Engineer: The target is P2 phage tail completion protein R (GpR) from Zymomonas mobilis.

Target sequence: MKKSDLLKNLLLQKFAYLQQSPEKLDLIVTGGTVRQIDDNNTNFVISYSVLIAIDDYSTHISLDDLFLLLNDFVHEQQHDLLHEKNNEPYQFEINQLDDDRALMMVRIDLSEIVLVTNDENGNRVAEHQLETSGVIQSETDYISKLIDITGDGGPFQGSINKWHFRA

Starting minibinder sequence: DDEIERVIRMLKKLIKALKKNNNDEEIIKDLEEVIKLVKQGDEEAIEILKKIIRRADADYRWYLILILAKVIRFIKRKK

A model of the two together, with the target as the first chain:
Amino acid sequence: MKKSDLLKNLLLQKFAYLQQSPEKLDLIVTGGTVRQIDDNNTNFVISYSVLIAIDDYSTHISLDDLFLLLNDFVHEQQHDLLHEKNNEPYQFEINQLDDDRALMMVRIDLSEIVLVTNDENGNRVAEHQLETSGVIQSETDYISKLIDITGDGGPFQGSINKWHFRA
Amino acid sequence: DDEIERVIRMLKKLIKALKKNNNDEEIIKDLEEVIKLVKQGDEEAIEILKKIIRRADADYRWYLILILAKVIRFIKRKK
Repeated sequence: MKKSDLLKNLLLQKFAYLQQSPEKLDLIVTGGTVRQIDDNNTNFVISYSVLIAIDDYSTHISLDDLFLLLNDFVHEQQHDLLHEKNNEPYQFEINQLDDDRALMMVRIDLSEIVLVTNDENGNRVAEHQLETSGVIQSETDYISKLIDITGDGGPFQGSINKWHFRA
Repeated sequence: DDEIERVIRMLKKLIKALKKNNNDEEIIKDLEEVIKLVKQGDEEAIEILKKIIRRADADYRWYLILILAKVIRFIKRKK
């Protein structure tokens, strides 16, 4: 699955602990459904559930950094999960084993479009799609946008809220 | 050999835990079949474990899913 593979790579890139000890990270696709998009083609949507498990997280991984990564991922790849007021894009549980050991688990529902096309030889090819968004990709980009709003435009009551910041 | 015995011990501990507190007779029966298939070196054991995972996801049994996924990895591990 393309989106779950991306999420795994993002977790490994962000957290040195997971990169050094990849056996501490599990992403498990537990099941899913396939639906047709329309009658005119063979394109389809795969909806699937992912359980993320991080062993021994408590002294190695900041929860705030993890949740920020997951929130950025949802904004970029599953922005449909943000449209409903009571929508919870993911759930988490912590199993505290002792003072130093805890198991972090996150469950997230993902969906991705699969476009079916023909290659140059007439073979059918399935291309899993990622989504694009206007998410701020660096601290420098974030700071630049703040300076632009507060510098020459005069004080506009902090309407560079989280919604504009995502763009 | 050593990995097969380890897998069987994990499965037996799981069955014991399921018998204590649950009406999981169908899952227990499937896990007993998995033990039999693992002893025979039959990879059909993995397909039964995947079936249990799909049922566990429908019931939001996250720890069961994690345990079963670890068992699958032990079965697939090469020496």

Analyst: Every structure and outcome here is a computational prediction, not a laboratory measurement.

Engineer: I'm planning to introduce W62N. What happens to binding?

Analyst: Predicted binding increases. The starting design has no reliable placement on the target, whereas this variant docks with Asn62, on binder helix 4, against target Leu51 and Met105. Its amide hydrogen-bonds to target Glu93 and Arg107, so a small polar group probably suits this spot better than a bulky ring. This becomes the parent sequence.

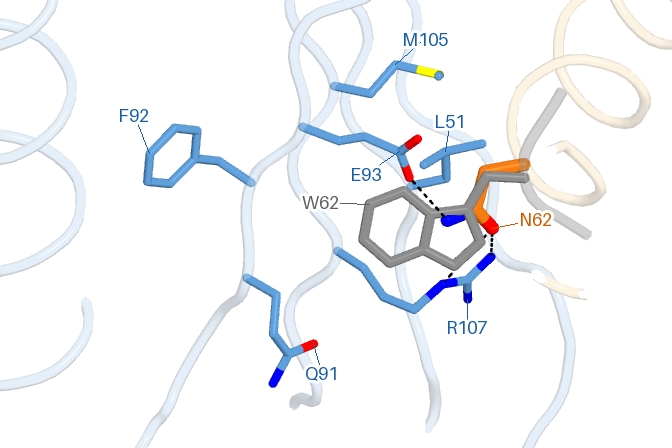
W62N near target Leu51, Glu93, Met105 and Arg107, with the old side chain gray, the new one orange and target residues blue. The close-ups each come from a single predicted structure, whose polar contacts are dashed; the discussion ignores those that don't recur across predictions.

Engineer: Say whether A69S+R73Y raises binding.

Analyst: It doesn't; predicted binding drops sharply. In the parent's helix 4, Ala69 rests on target Ile28 and Arg73 forms a salt bridge with target Asp26. The variant no longer docks convincingly. Losing that charge pair is a plausible cause, though the more polar serine may contribute.

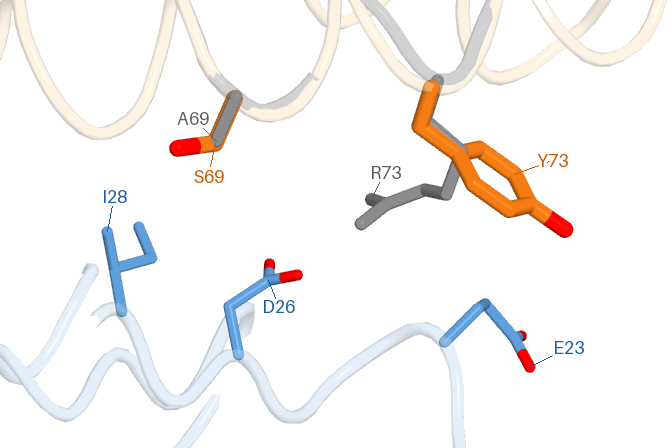
A69S+R73Y laid onto the parent's pose, beside target Glu23, Asp26 and Ile28.

Engineer: Does R6Q+L66F weaken or strengthen the binder's grip?

Analyst: It greatly weakens the predicted grip, leaving no dependable binding mode. Arg6, on binder helix 1, pairs with target Asp55 and Asp56 in the parent, while Leu66, on helix 4, fits against target Asp26, Ala53 and Leu103. Glutamine gives up the charge and phenylalanine may crowd its site, but their effects can't be separated.

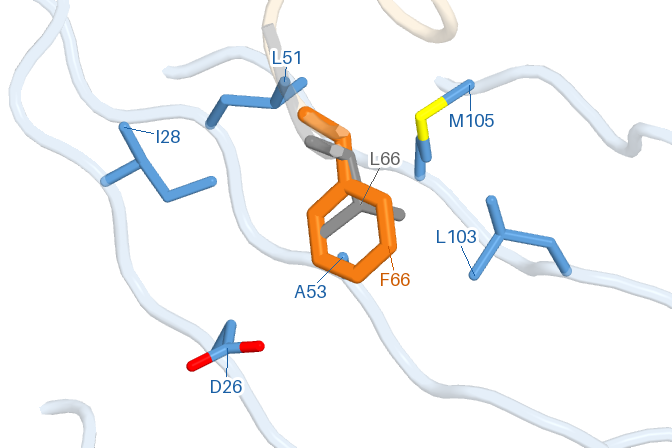
L66F among target Asp26, Ala53, Leu103 and Met105.

Engineer: True or false: R6Y+Y63L binds less tightly than the parent sequence.

Analyst: False; it is predicted to bind more tightly. Binder Tyr6 lies across target Asp55, Asp56, Leu97 and Arg101, giving up arginine's salt bridges but also its likely repulsion from Arg101. On helix 4, Leu63 only grazes target Asn95, Leu103 and Met105, where Tyr63 sits snugly, and binder Lys13 loses a hydrogen bond to the target's Leu97 backbone. Either replacement could supply the gain, and both carry forward.

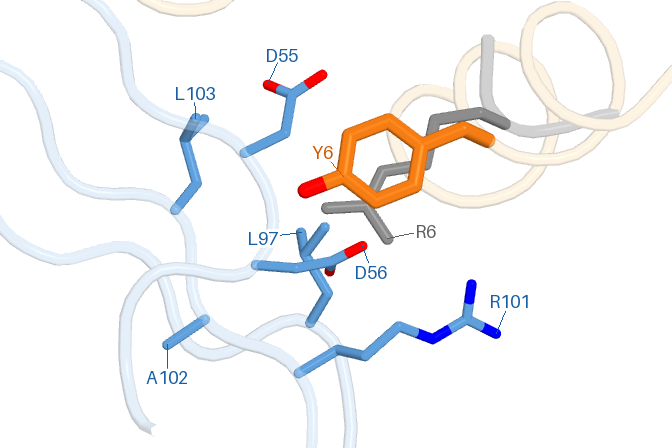
R6Y beside target Asp55, Asp56, Leu97 and Arg101.

Engineer: Describe the change in predicted affinity resulting from R73T.

Analyst: Predicted affinity falls steeply, and the binder's placement becomes uncertain. Threonine is short and neutral, so it can't keep Arg73's salt bridge to target Asp26. This single replacement suggests that the bridge is an anchor, which also fits the A69S+R73Y result.

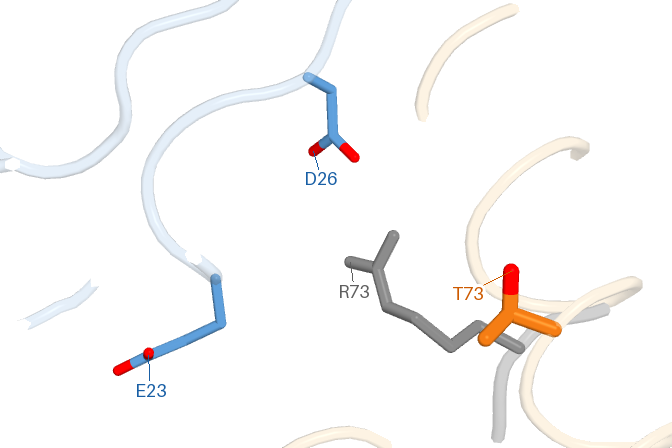
R73T near target Glu23 and Asp26.

Engineer: What happens to binding if I introduce Y6D+I65L?

Analyst: Modelled binding decreases greatly, with no trustworthy docking. Binder Asp6 removes the ring and would put a negative charge beside target Asp55 and Asp56. On helix 4, leucine changes the shape with which Ile65 meets target Ile28, Thr30 and Leu51. Either could be responsible.

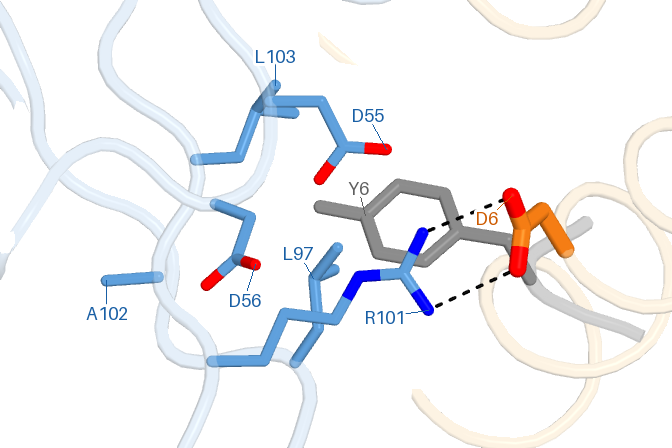
Y6D near target Asp55, Asp56, Leu97 and Arg101.

Engineer: Say whether I65K raises binding.

Analyst: It doesn't; it lowers predicted binding. Binder Lys65 loses target Ile28 and only brushes Thr30 and Leu51, suggesting that a flexible, charged chain covers this largely nonpolar patch poorly. Among other shifts, binder Arg9 loses its salt bridge to target Asp98, and binder Glu3 approaches the similarly charged target Asp26.

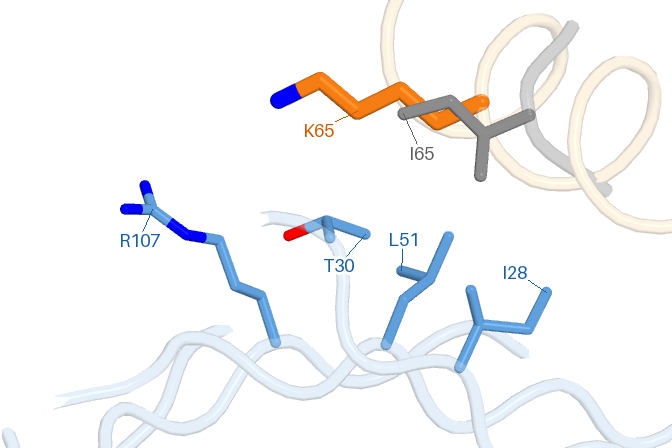
I65K beside target Ile28, Thr30 and Leu51.

Engineer: Is the grip weaker or stronger with K13H?

Analyst: Stronger, in the prediction. Like lysine, His13 on binder helix 1 touches target Leu97 and hydrogen-bonds to the backbone of Gln96. It also lies against target Asn95 and hydrogen-bonds to it. A compact ring that offers both surface contact and polar atoms seems to suit this strand. The parent sequence now includes K13H.

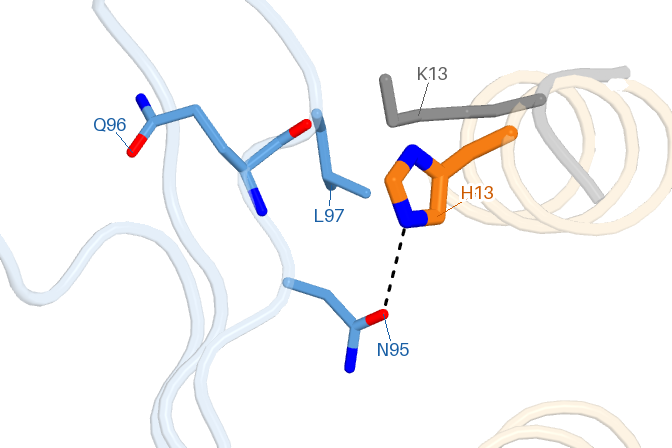
K13H alongside target Asn95, Gln96 and Leu97.

Engineer: True or false: E26K+L66V binds less tightly than the parent sequence.

Analyst: False; computed binding is roughly equal. Binder position 26, on helix 2, has no lasting target contact with either side chain. Val66 keeps target Ala53 and Met105 while trading Asp26 and Leu103 for Leu51, apparently an even exchange. Neither replacement is kept from this variant.

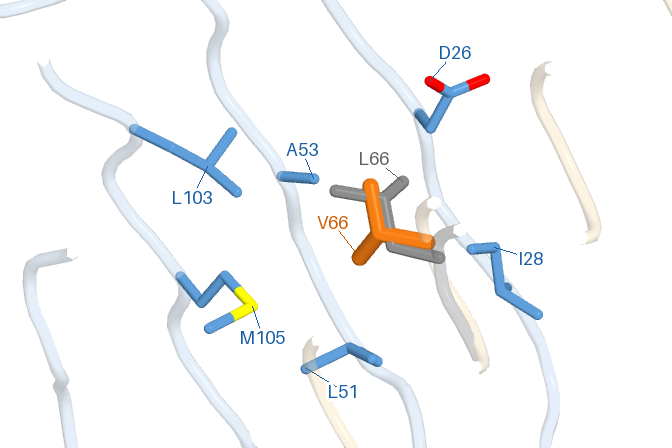
L66V among target Asp26, Leu51, Ala53, Leu103 and Met105.

Engineer: How does predicted affinity change with R9Y+N62I?

Analyst: Predicted affinity falls a long way. Binder Ile62 still meets target Leu51 and Met105 but can't make asparagine's hydrogen bonds to Glu93 and Arg107. On helix 1, Tyr9 exchanges a salt bridge to target Asp98 for a hydrogen bond. Binder His13 also lets go of target Asn95, and binder Ile65 of target Ile28. The lost polar contacts may matter, but neither replacement is isolated.

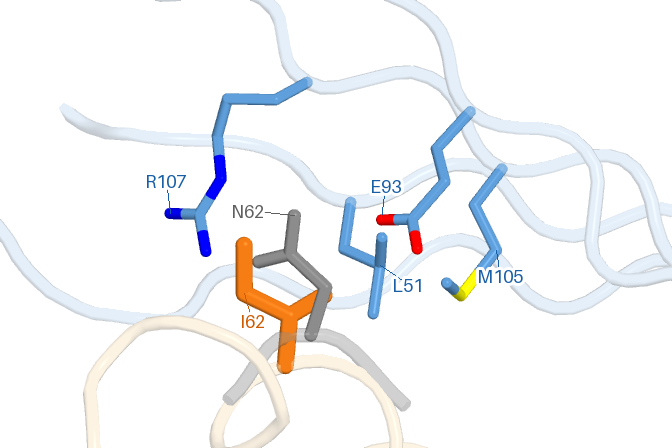
N62I near target Leu51, Glu93, Met105 and Arg107.

Engineer: Suppose I introduce M10L. What happens to binding?

Analyst: Predicted binding stays put. At this helix 1 position, methionine and leucine both lean on target Leu97, as one might expect of similarly sized hydrophobic residues. Binder Tyr6 loses a hydrogen bond to the target's Asp56 backbone at no evident cost. The parent sequence is unchanged.

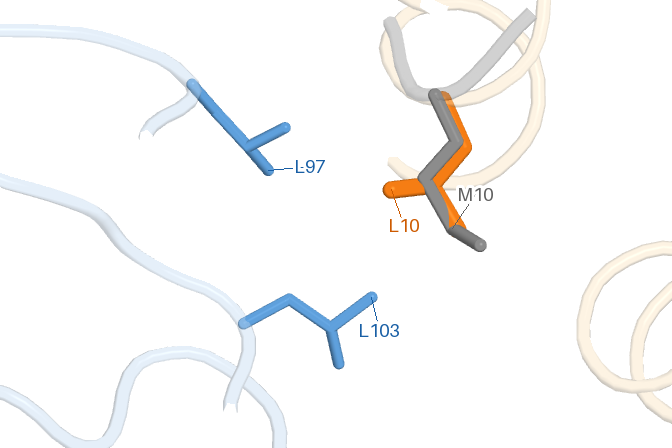
M10L beside target Leu97 and Leu103.

Engineer: Say whether I65E+L66K raises binding.

Analyst: It doesn't; expected binding is far lower, and no credible complex emerges. Binder Ile65 and Leu66 together cover a surface that includes target Ile28, Leu51, Ala53, Leu103 and Met105. Burying charged groups there probably costs too much, because they must shed their surrounding water.

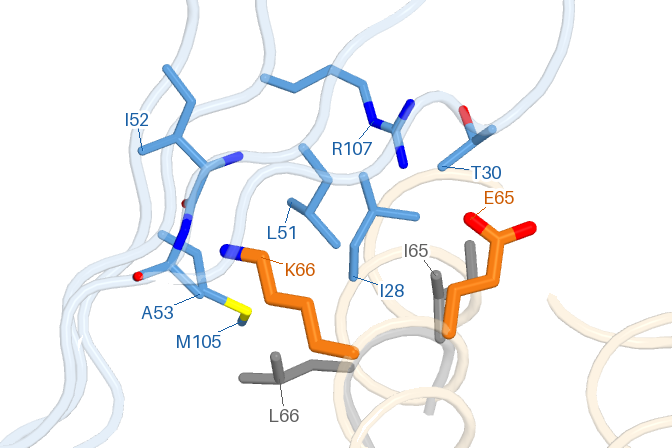
I65E+L66K laid onto the parent's pose, near target Ile28, Thr30, Leu51, Ala53 and Met105.

Engineer: Does L66R weaken or strengthen the grip?

Analyst: It weakens the modelled grip. Binder Arg66 gains salt bridges to target Asp26 and Asp55 and a hydrogen bond to the Glu23 backbone. However, it loses leucine's contact with target Met105, and binder His13 separates from target Asn95. The new charge pairs apparently don't compensate for the poorer fit.

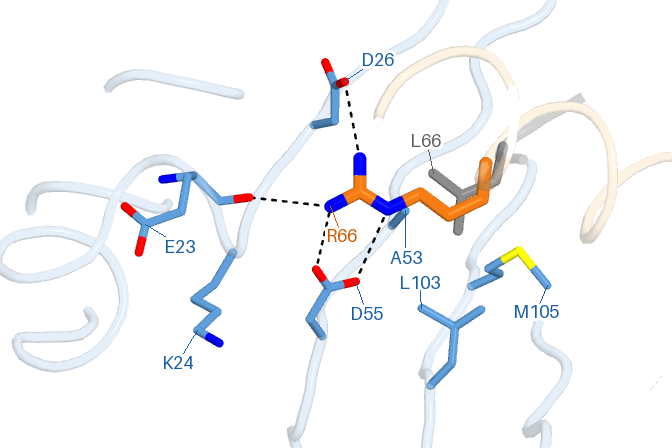
L66R among target Glu23, Asp26, Ala53, Asp55 and Met105.

Engineer: True or false: R9T+A69H binds less tightly than the parent sequence.

Analyst: False; predicted binding is tighter. Binder Thr9 gives up the salt bridge to target Asp98 but hydrogen-bonds to target Arg101, which Arg9 probably repels. Binder Glu5 now pairs with that arginine too. His69 keeps alanine's contact with target Ile28 and extends to hydrogen-bond with Asp26. Either replacement could help, and both enter the parent sequence.

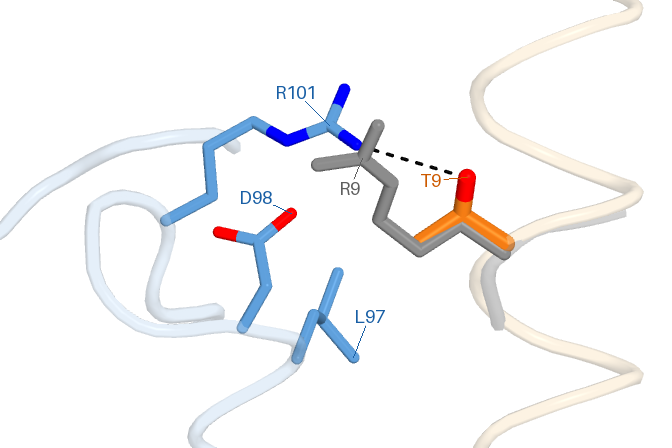
R9T near target Leu97, Asp98 and Arg101.

Engineer: Describe what M10L+L66V does to predicted affinity.

Analyst: Predicted affinity rises. Binder Leu10 stays on target Leu97, while Val66 keeps target Ala53 and moves from Asp26 and Leu103 to the nonpolar Leu51 and Met105. Binder Thr9 settles against target Leu97, although it and binder His13 each lose a hydrogen bond. Both replacements appear in earlier variants with flat outcomes, so the gain may depend on their pairing or on the changed parent; the contacts don't settle which. Both carry forward.

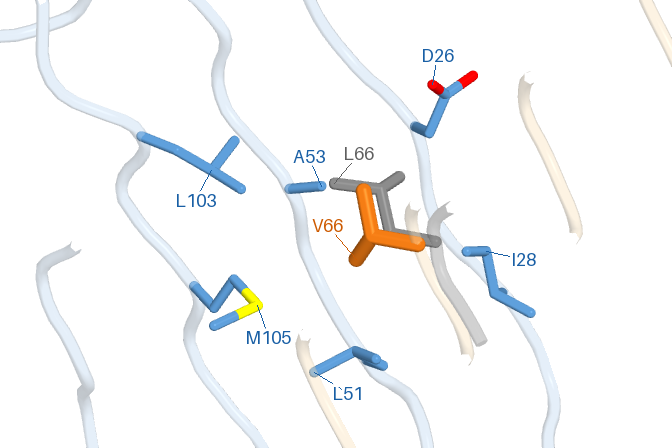
L66V beside target Asp26, Leu51, Ala53, Leu103 and Met105.

Engineer: If I introduce N22G, what happens to binding?

Analyst: Computed binding stays about level. Position 22 lies in a binder loop, where neither asparagine nor glycine consistently reaches the target. The parent sequence keeps Asn22.

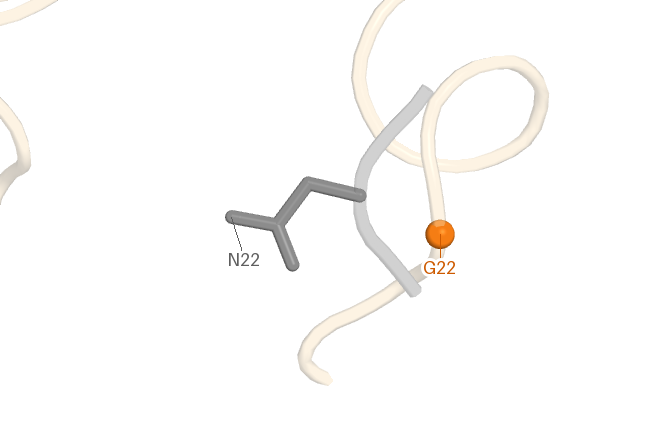
N22G, with no target residue close enough to draw.

Engineer: Say whether R54D raises binding.

Analyst: It doesn't; predicted binding is essentially flat. Neither residue at this site on binder helix 3 engages the target steadily, which probably explains why a charge reversal is tolerated. Arg54 stays.

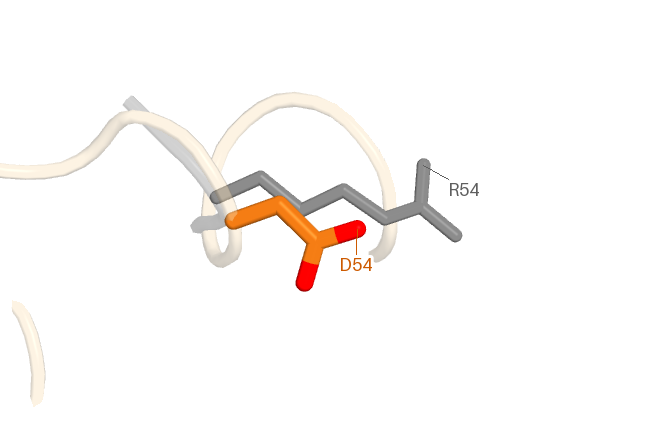
R54D, with no target residue near enough to show.

Engineer: Does L10I+I65V loosen or tighten the grip?

Analyst: It loosens the predicted grip drastically, and the binder shifts position. Its Ile10 loses target Leu97, and the shorter Val65 keeps target Leu51 but not Ile28 or Thr30. Binder Tyr6 and Thr9 also leave target Leu97, while binder Asp57 picks up target Thr30 and Arg107. Both replacements are hydrophobic, so shape seems to matter at one or both sites.

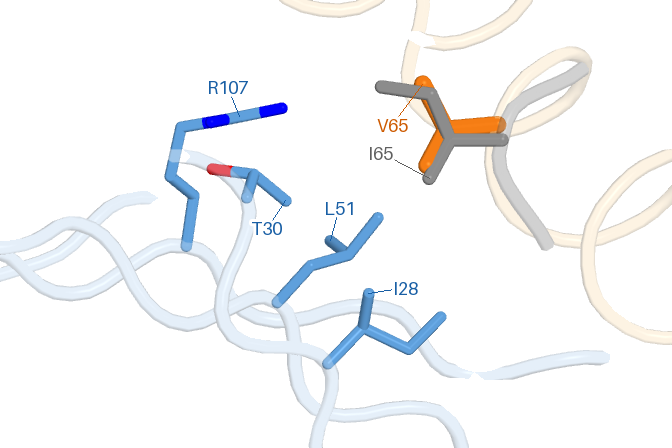
I65V near target Ile28, Thr30, Leu51 and Arg107.

Engineer: Which design comes out best overall?

Analyst: The one carrying R6Y+R9T+M10L+K13H+W62N+Y63L+L66V+A69H. It has a confidently modelled interface and is predicted to bind far better than the start.

Final sequence: DDEIEYVITLLKHLIKALKKNNNDEEIIKDLEEVIKLVKQGDEEAIEILKKIIRRADADYRNLLIVILHKVIRFIKRKK

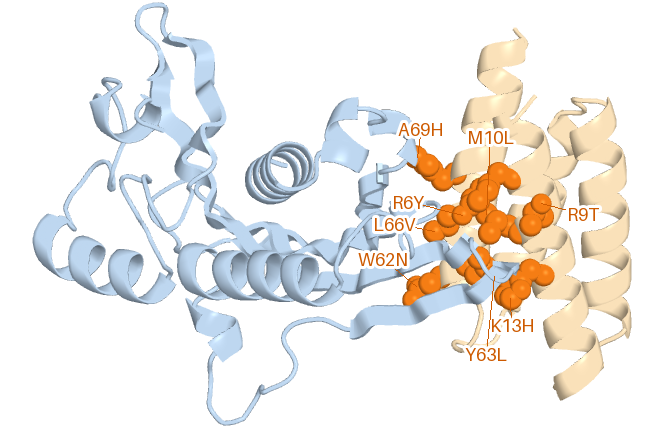
The whole final complex, with the target pale blue, the binder pale orange and side chains that differ from the start as orange spheres.

Engineer: What does this target want from a binder?

Analyst: The predictions favor two helices lying across its strands. Binder helix 4 supplies the hydrophobic center, with isoleucine at 65 over target Ile28, Thr30 and Leu51, and a compact aliphatic residue such as valine at 66. Polar residues flank it: binder Asn62 hydrogen-bonds to target Glu93 and Arg107, while binder His69, Lys70 and Arg73 converge on target Asp26, with Lys70 also reaching target Asp55.

On helix 1, they favor surrounding target Leu97 with tyrosine at 6, a small neutral residue at 9, leucine at 10 and histidine at 13, which also bonds to target Asn95. The gains at binder positions 6, 9, 10, 63, 66 and 69 come from paired replacements, so individual credit is uncertain.

The predictions argue against charge at binder positions 65 and 66, even when it makes salt bridges, and against removing Arg73. Paired variants also suggest avoiding an acid at 6, a nonpolar residue at 62, a bulky ring at 66, and changes of shape such as isoleucine at 10 or leucine or valine at 65.